# Varying a minibinder against a DUF3144 protein

Target, a DUF3144 domain-containing protein from Alphaproteobacteria: MPDDIDNLNRKSRRAAAKTEGALDTMAFLKLADKFIDVANRENRNIKASDVHMAFLFAAARYNAHVAKNVLDVDNHEVFVKEMAEQYKEMLRQHLGDESLEPKQEKPAAKPSKPEDFLAD

Starting binder, 80 residues: NNQQNFIINIQLFFLFMVIVAFRSAVSKAKGNPAKAAQARSLLKQARRMLAEIPDTPYSRRRRRKFARQIDELERKLKAA

Structure prediction before any mutation:
Amino acid sequence: MPDDIDNLNRKSRRAAAKTEGALDTMAFLKLADKFIDVANRENRNIKASDVHMAFLFAAARYNAHVAKNVLDVDNHEVFVKEMAEQYKEMLRQHLGDESLEPKQEKPAAKPSKPEDFLAD
Amino acid sequence: NNQQNFIINIQLFFLFMVIVAFRSAVSKAKGNPAKAAQARSLLKQARRMLAEIPDTPYSRRRRRKFARQIDELERKLKAA
């Protein structure tokens, strides 16, 4: 998992360096890497499904703070709807990234169902 | 290609966040010269960012959606 994320980010950083002038994509990807690094370190002692849910909870809480106190968004439901659409597109893109797929030599018996991760 | 689409998605996300800030400033611009000036600066930024995102079959629907939102907000700003 960490190697797959690092590989994706390296490829994206090279492309971003070519177009960096208008968007600071390189800094954004480096920041995203810092959060991923924290999650991977926690996964040494905490099962991935718990880390994943804590990550999602924290993101939602911080996004709500930004909407209310930094951007002063008037219509919260519009913000929720539009933010969810952006998240869907990012998640679909990452789920389609072959570098994140399980390696062929790993046993297929490892469950991918959420209840298996939550049983601990 | 997947690498291009990955970068386009990041660009569209950045543009979305600028549009959120733009919408907030426009909603507060009436009777508030500082917010009106902020909204005009965000309008310029949003249009520049939109122009820099490649228009491909992958990006076209989202680019068109954002373009319509920017146009709508510009009209509201001029009416304020």

The site is mostly helical. It combines the target's nonpolar F28, L29, L71, F79, M83 and M90 with polar E82, Q86, E89 and Q93, and a loop bearing D72 and D74. The binder's first helix lies along it, with its third helix adding polar contacts.

Every structure and outcome here is computed, with nothing measured. Each variant is compared with the parent sequence, the best design so far. Substitutions are always in the binder.

## F14Y + V20M + R61L + K65S

How does F14Y + V20M + R61L + K65S alter the interaction?

Prediction: The interaction is diminished. Replacing R61 and K65 removes salt bridges to target E89 and E82, and the pose shifts. Y14 hydrogen-bonds to the target's D24 backbone, while M20 keeps valine's partners. Lost charge pairing may matter, but no substitution is isolated.

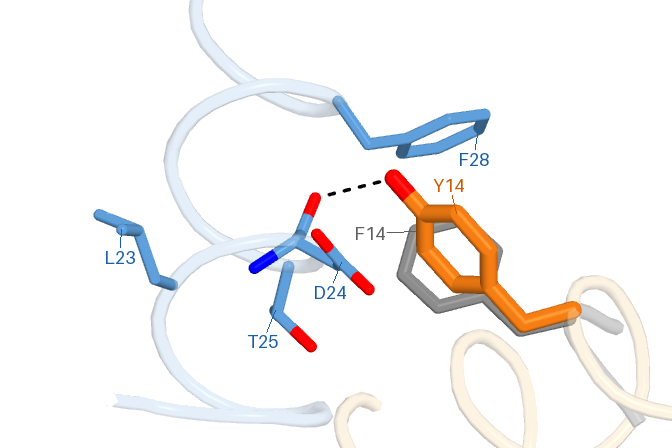
F14Y beside target L23, D24, T25 and F28, with the old side chain gray, the new one orange and target residues blue. Throughout, dashed lines are the polar contacts of just the one model drawn; only those that persist from model to model count as bonds in the text.

## I10M

Does I10M help, hurt or make no difference?

Prediction: It is about neutral. In helix 1, flexible methionine meets target T25, F28 and L29 as branched isoleucine does, although binder R61 loses its salt bridge.

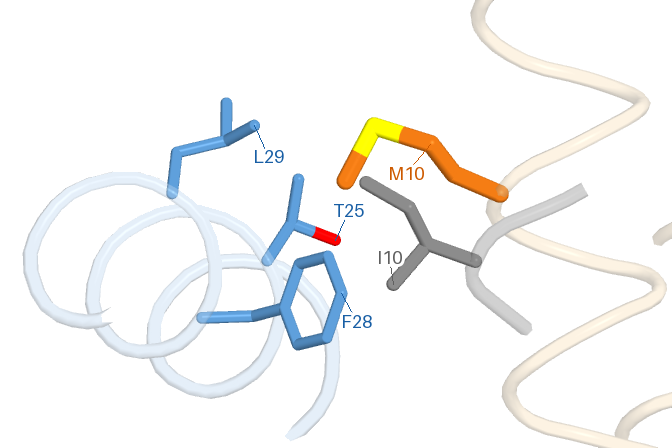
I10M with target T25, F28 and L29.

## S24A

Does S24A leave the target bound more firmly?

Prediction: No, about as firmly. Serine hydrogen-bonds to the backbone of target L71 and D72, whereas alanine lacks the hydroxyl and only grazes them. These bonds appear dispensable here.

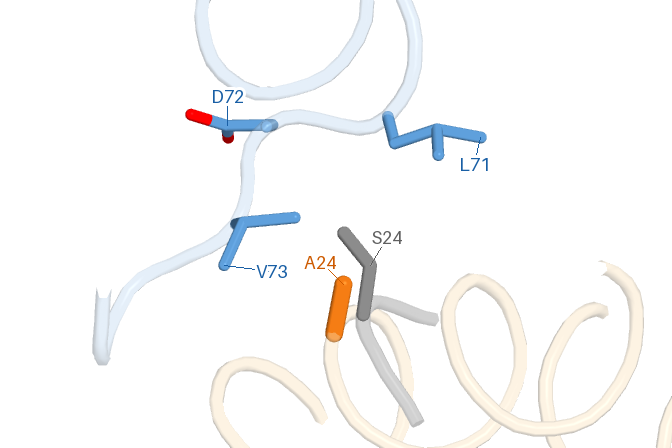
S24A with target L71, D72 and V73.

## N9Q + F14R + V20I + F66Y

What is the binding consequence of N9Q + F14R + V20I + F66Y?

Prediction: Essentially unaltered binding. Q9 trades a hydrogen bond with target Q93 for one with the E89 backbone, and Y66's hydroxyl reaches target Q86. I20 keeps valine's partners, while R14 abandons phenylalanine's contacts around target F28. Gains and losses may cancel.

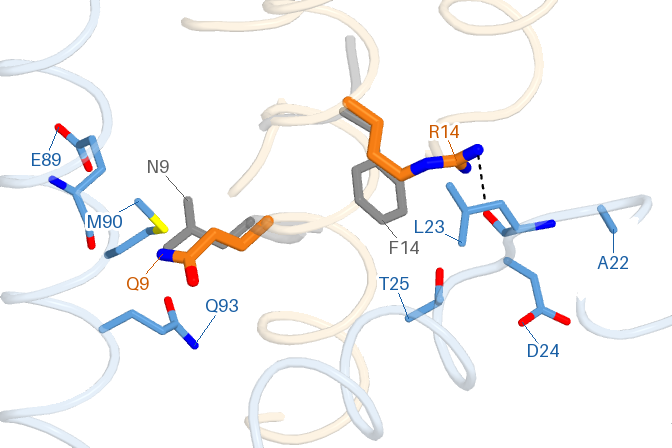
N9Q and F14R with target residues including D24, T25, E89 and Q93.

## F6N

Would F6N raise or lower binding?

Prediction: Probably neither. Phenylalanine rests against target L29, Q93 and H94, a surface the smaller asparagine scarcely reaches. Binder N2 gains hydrogen bonds to Q93, perhaps compensating.

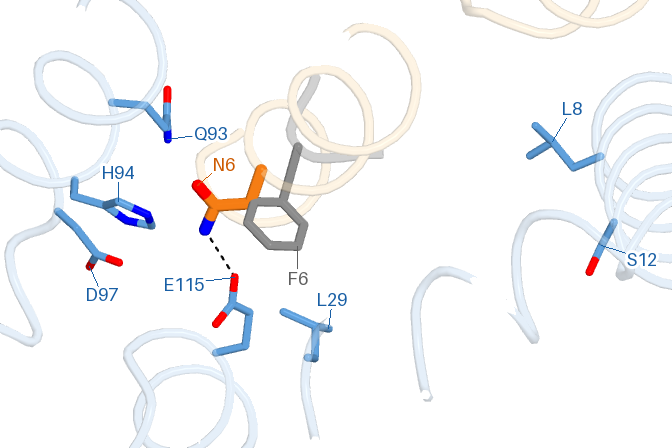
F6N with target residues including L29, Q93, H94 and D97.

## L12W + F14T

Does L12W + F14T improve recognition of the target?

Prediction: No, recognition is largely unaffected. Like leucine, W12 merely brushes target Q86. T14 gives up contact with target L23, T25 and F28, suggesting that a ring at position 14 is optional.

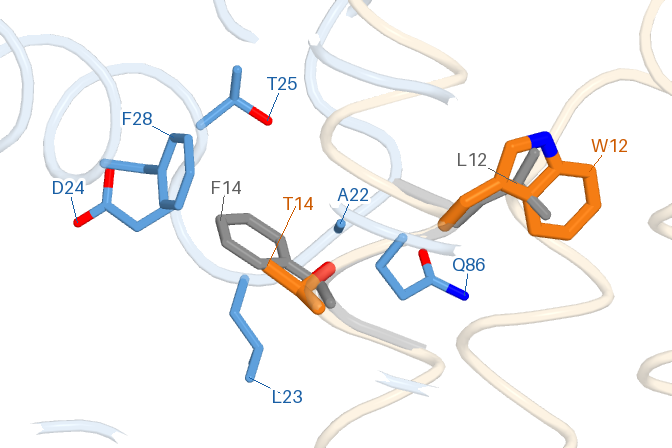
L12W and F14T with target residues including L23, T25, F28 and Q86.

## F6Y + K65F

How does F6Y + K65F alter the interaction?

Prediction: It stays much the same. Y6 preserves the aromatic contacts with target L29, Q93 and H94. F65 forfeits the salt bridge to target E82, but binder R23 forms one, possibly standing in.

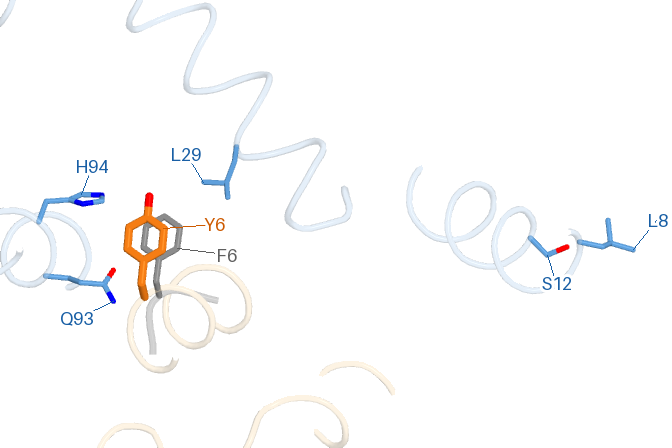
F6Y with target residues including L29, Q93 and H94.

## F16L

Does F16L help, hurt or make no difference?

Prediction: It helps. Leucine keeps phenylalanine's contacts with target E82 and M83 but lets go of Q86, and binder R23 pairs with E82. A smaller nonpolar side chain may fit more comfortably mid-helix. This variant becomes the parent sequence.

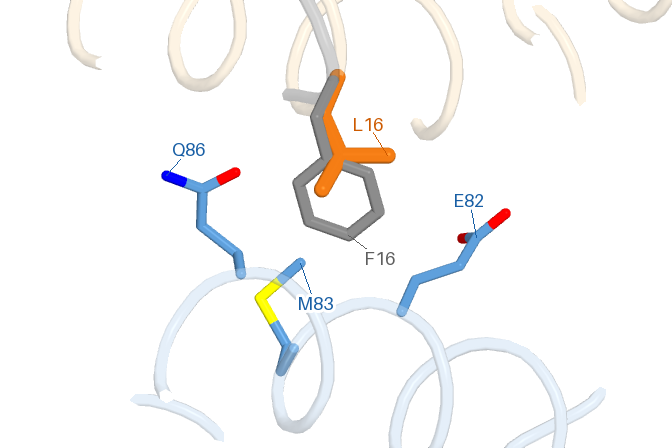
F16L with target E82, M83 and Q86.

## L16Q

Does L16Q leave the target bound more firmly?

Prediction: No, about as firmly. Glutamine exchanges leucine's contact with target M83 for a hydrogen bond to Q86. Moderate size may matter more than polarity here. The parent sequence keeps L16.

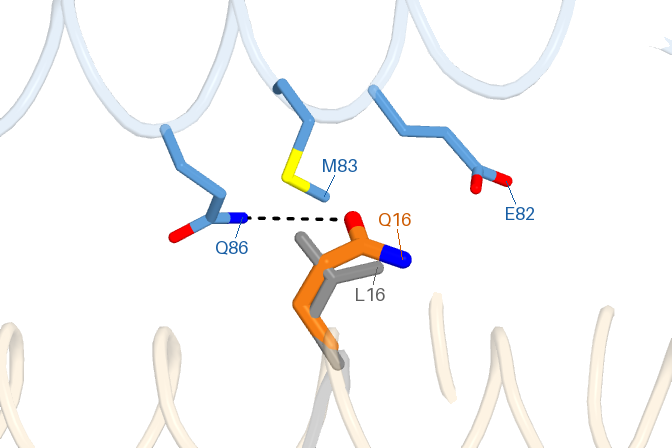
L16Q with target E82, M83 and Q86.

## K28P

What is the binding consequence of K28P?

Prediction: Reduced binding. Lysine forms salt bridges with target D72 and D74 and a hydrogen bond to the D72 backbone. Proline loses all of these, and binder S24 also releases D72. Besides lacking charge, proline may distort the end of helix 1.

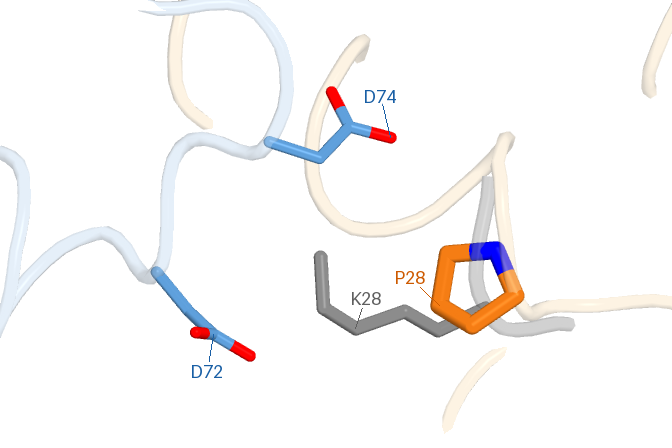
K28P with target D72 and D74.

## F13A

Would F13A raise or lower binding?

Prediction: Raise it, most likely. Phenylalanine touches target F28 and Q86, while alanine retains only Q86. The contacts do not explain the gain. This variant becomes the parent sequence.

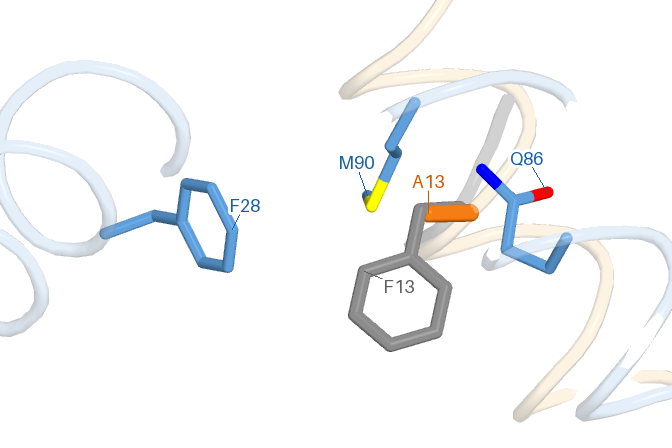
F13A with target F28, Q86 and M90.

## F6K + N9I + A13F + F14M

Does F6K + N9I + A13F + F14M improve recognition of the target?

Prediction: Yes, recognition improves. The pose shifts, and K6 leaves phenylalanine's patch to form a salt bridge with target D97. I9 gives up asparagine's side-chain hydrogen bonds and lies against target E89 and M90. The restored F13 meets target F28, Q86 and M90, and M14 adds target L23 to its predecessor's partners.

The new pose may accommodate the ring at position 13 better, but no single substitution can take the credit. All four enter the parent sequence.

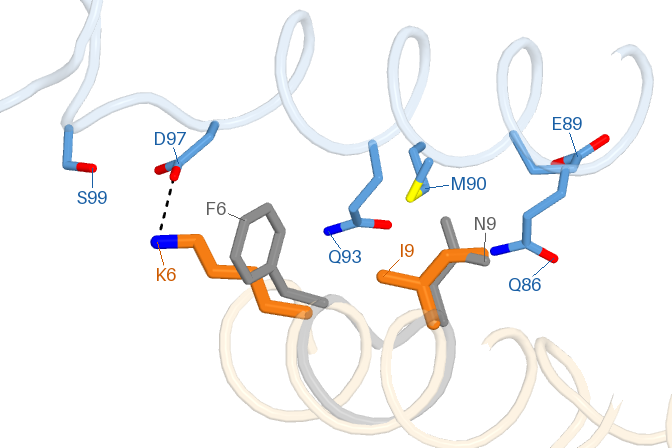
F6K and N9I with target residues including E89, M90, Q93 and D97, the old binder laid onto the new pose.

## K6M

How does K6M alter the interaction?

Prediction: It changes little. Methionine loses the salt bridge to target D97 but lies along Q93, H94 and D97, so charge seems optional here. The parent sequence keeps K6.

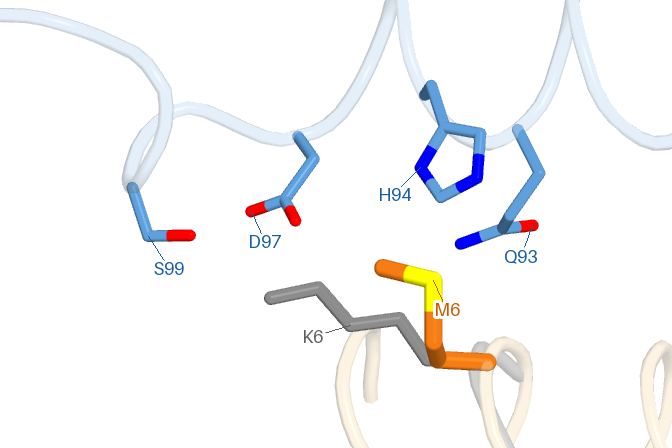
K6M with target Q93, H94, D97 and S99.

## V20I + E52N

Does V20I + E52N help, hurt or make no difference?

Prediction: It helps. The larger I20 stays against target F79 but leaves L71, and binder F13 gains contact with target M83. Position 52, in helix 2, has no lasting target contact before or after. Better nonpolar seating is plausible, but neither substitution is isolated, and V20I also appears in an earlier neutral variant. Both enter the parent sequence.

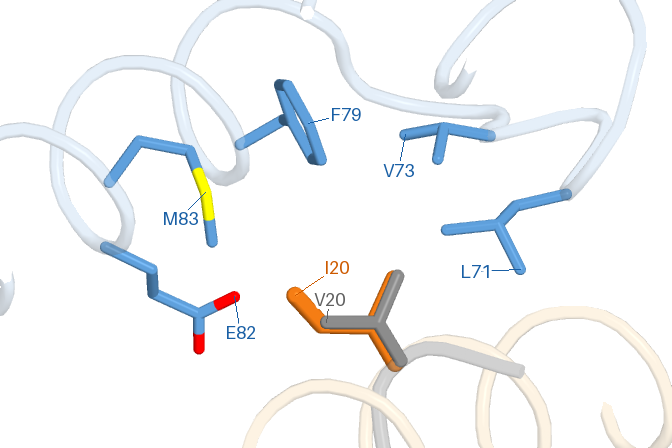
V20I with target residues including L71, F79 and M83.

## I10M on the updated parent sequence

Does I10M now leave the target bound more firmly?

Prediction: No, far less firmly. Methionine still meets target T25, F28 and L29, but binder I7 loses T25 and binder N2 loses its hydrogen bond to target Q93. Since the same substitution is neutral in the starting binder, the shifted pose may depend more on isoleucine's shape. The parent sequence keeps I10.

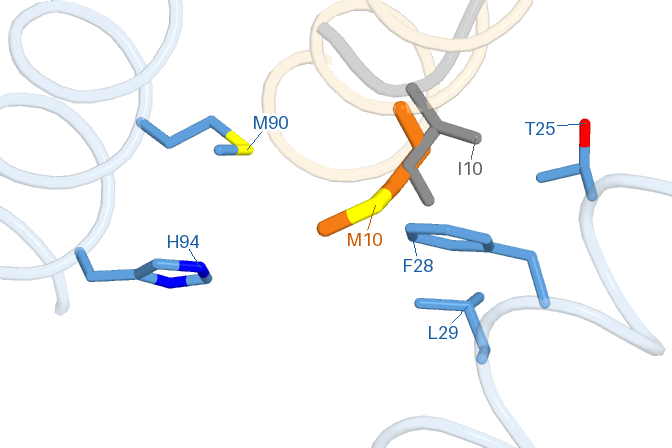
I10M with target residues including T25, F28 and L29.

## M17E

What is the binding consequence of M17E?

Prediction: Greatly reduced binding. Methionine nestles against target M83, whereas glutamate only skims L71. Binder R62 also switches from target Q86 to E89. Placing a negative charge in nonpolar surroundings is probably costly, so M17 stays.

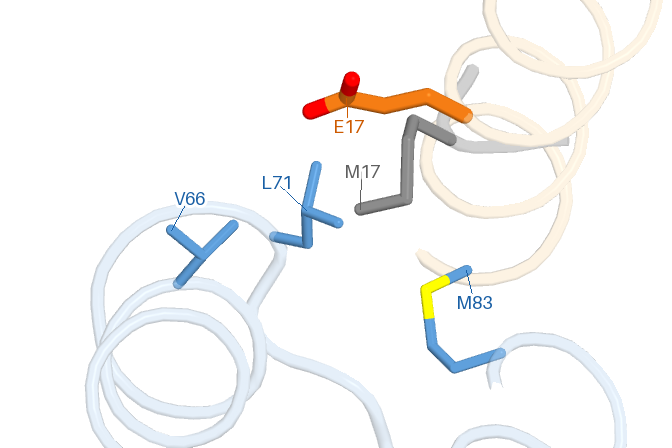
M17E with target V66, L71 and M83.

## The final design

The best design overall comes from the V20I + E52N variant: NNQQNKIIIIQLFMLLMVIIAFRSAVSKAKGNPAKAAQARSLLKQARRMLANIPDTPYSRRRRRKFARQIDELERKLKAA

Relative to the start, it carries F6K + N9I + F14M + F16L + V20I + E52N. It is predicted to bind far better, and its interface is modelled with confidence.

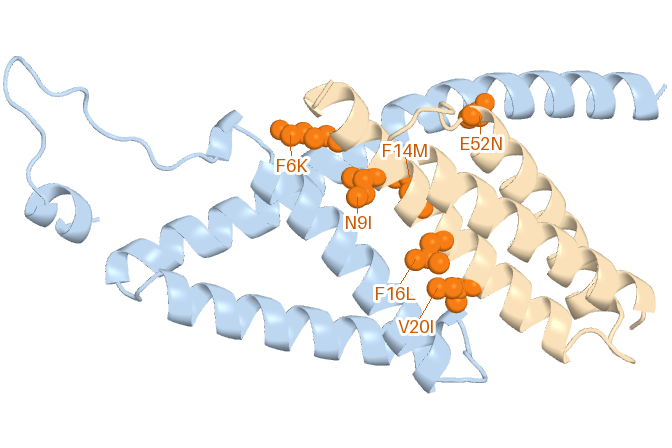
The final complex, with the target pale blue, the binder pale orange and side chains that differ from the start as orange spheres.

## What this target wants

The predictions favor a helix with a nonpolar face and polar contacts at its ends. The best-supported binder positions are branched I10 against target T25, F28 and L29, uncharged M17 against target M83, and positive K28 at the target's D72 and D74 loop.

Binder I9, F13, M14 and I20 extend the nonpolar face across target M90, F28 and F79, though their individual contributions are unresolved and the preferred size at position 13 seems to depend on context. Position 16 favors a medium side chain, leucine or glutamine, over phenylalanine. Binder R23 complements target E82, while positions 6, 14 and 24 appear tolerant.

The models argue against glutamate at binder position 17, proline at 28 and, in the final pose, methionine at 10. Removing R61 and K65 together also warrants caution, although that variant includes other substitutions.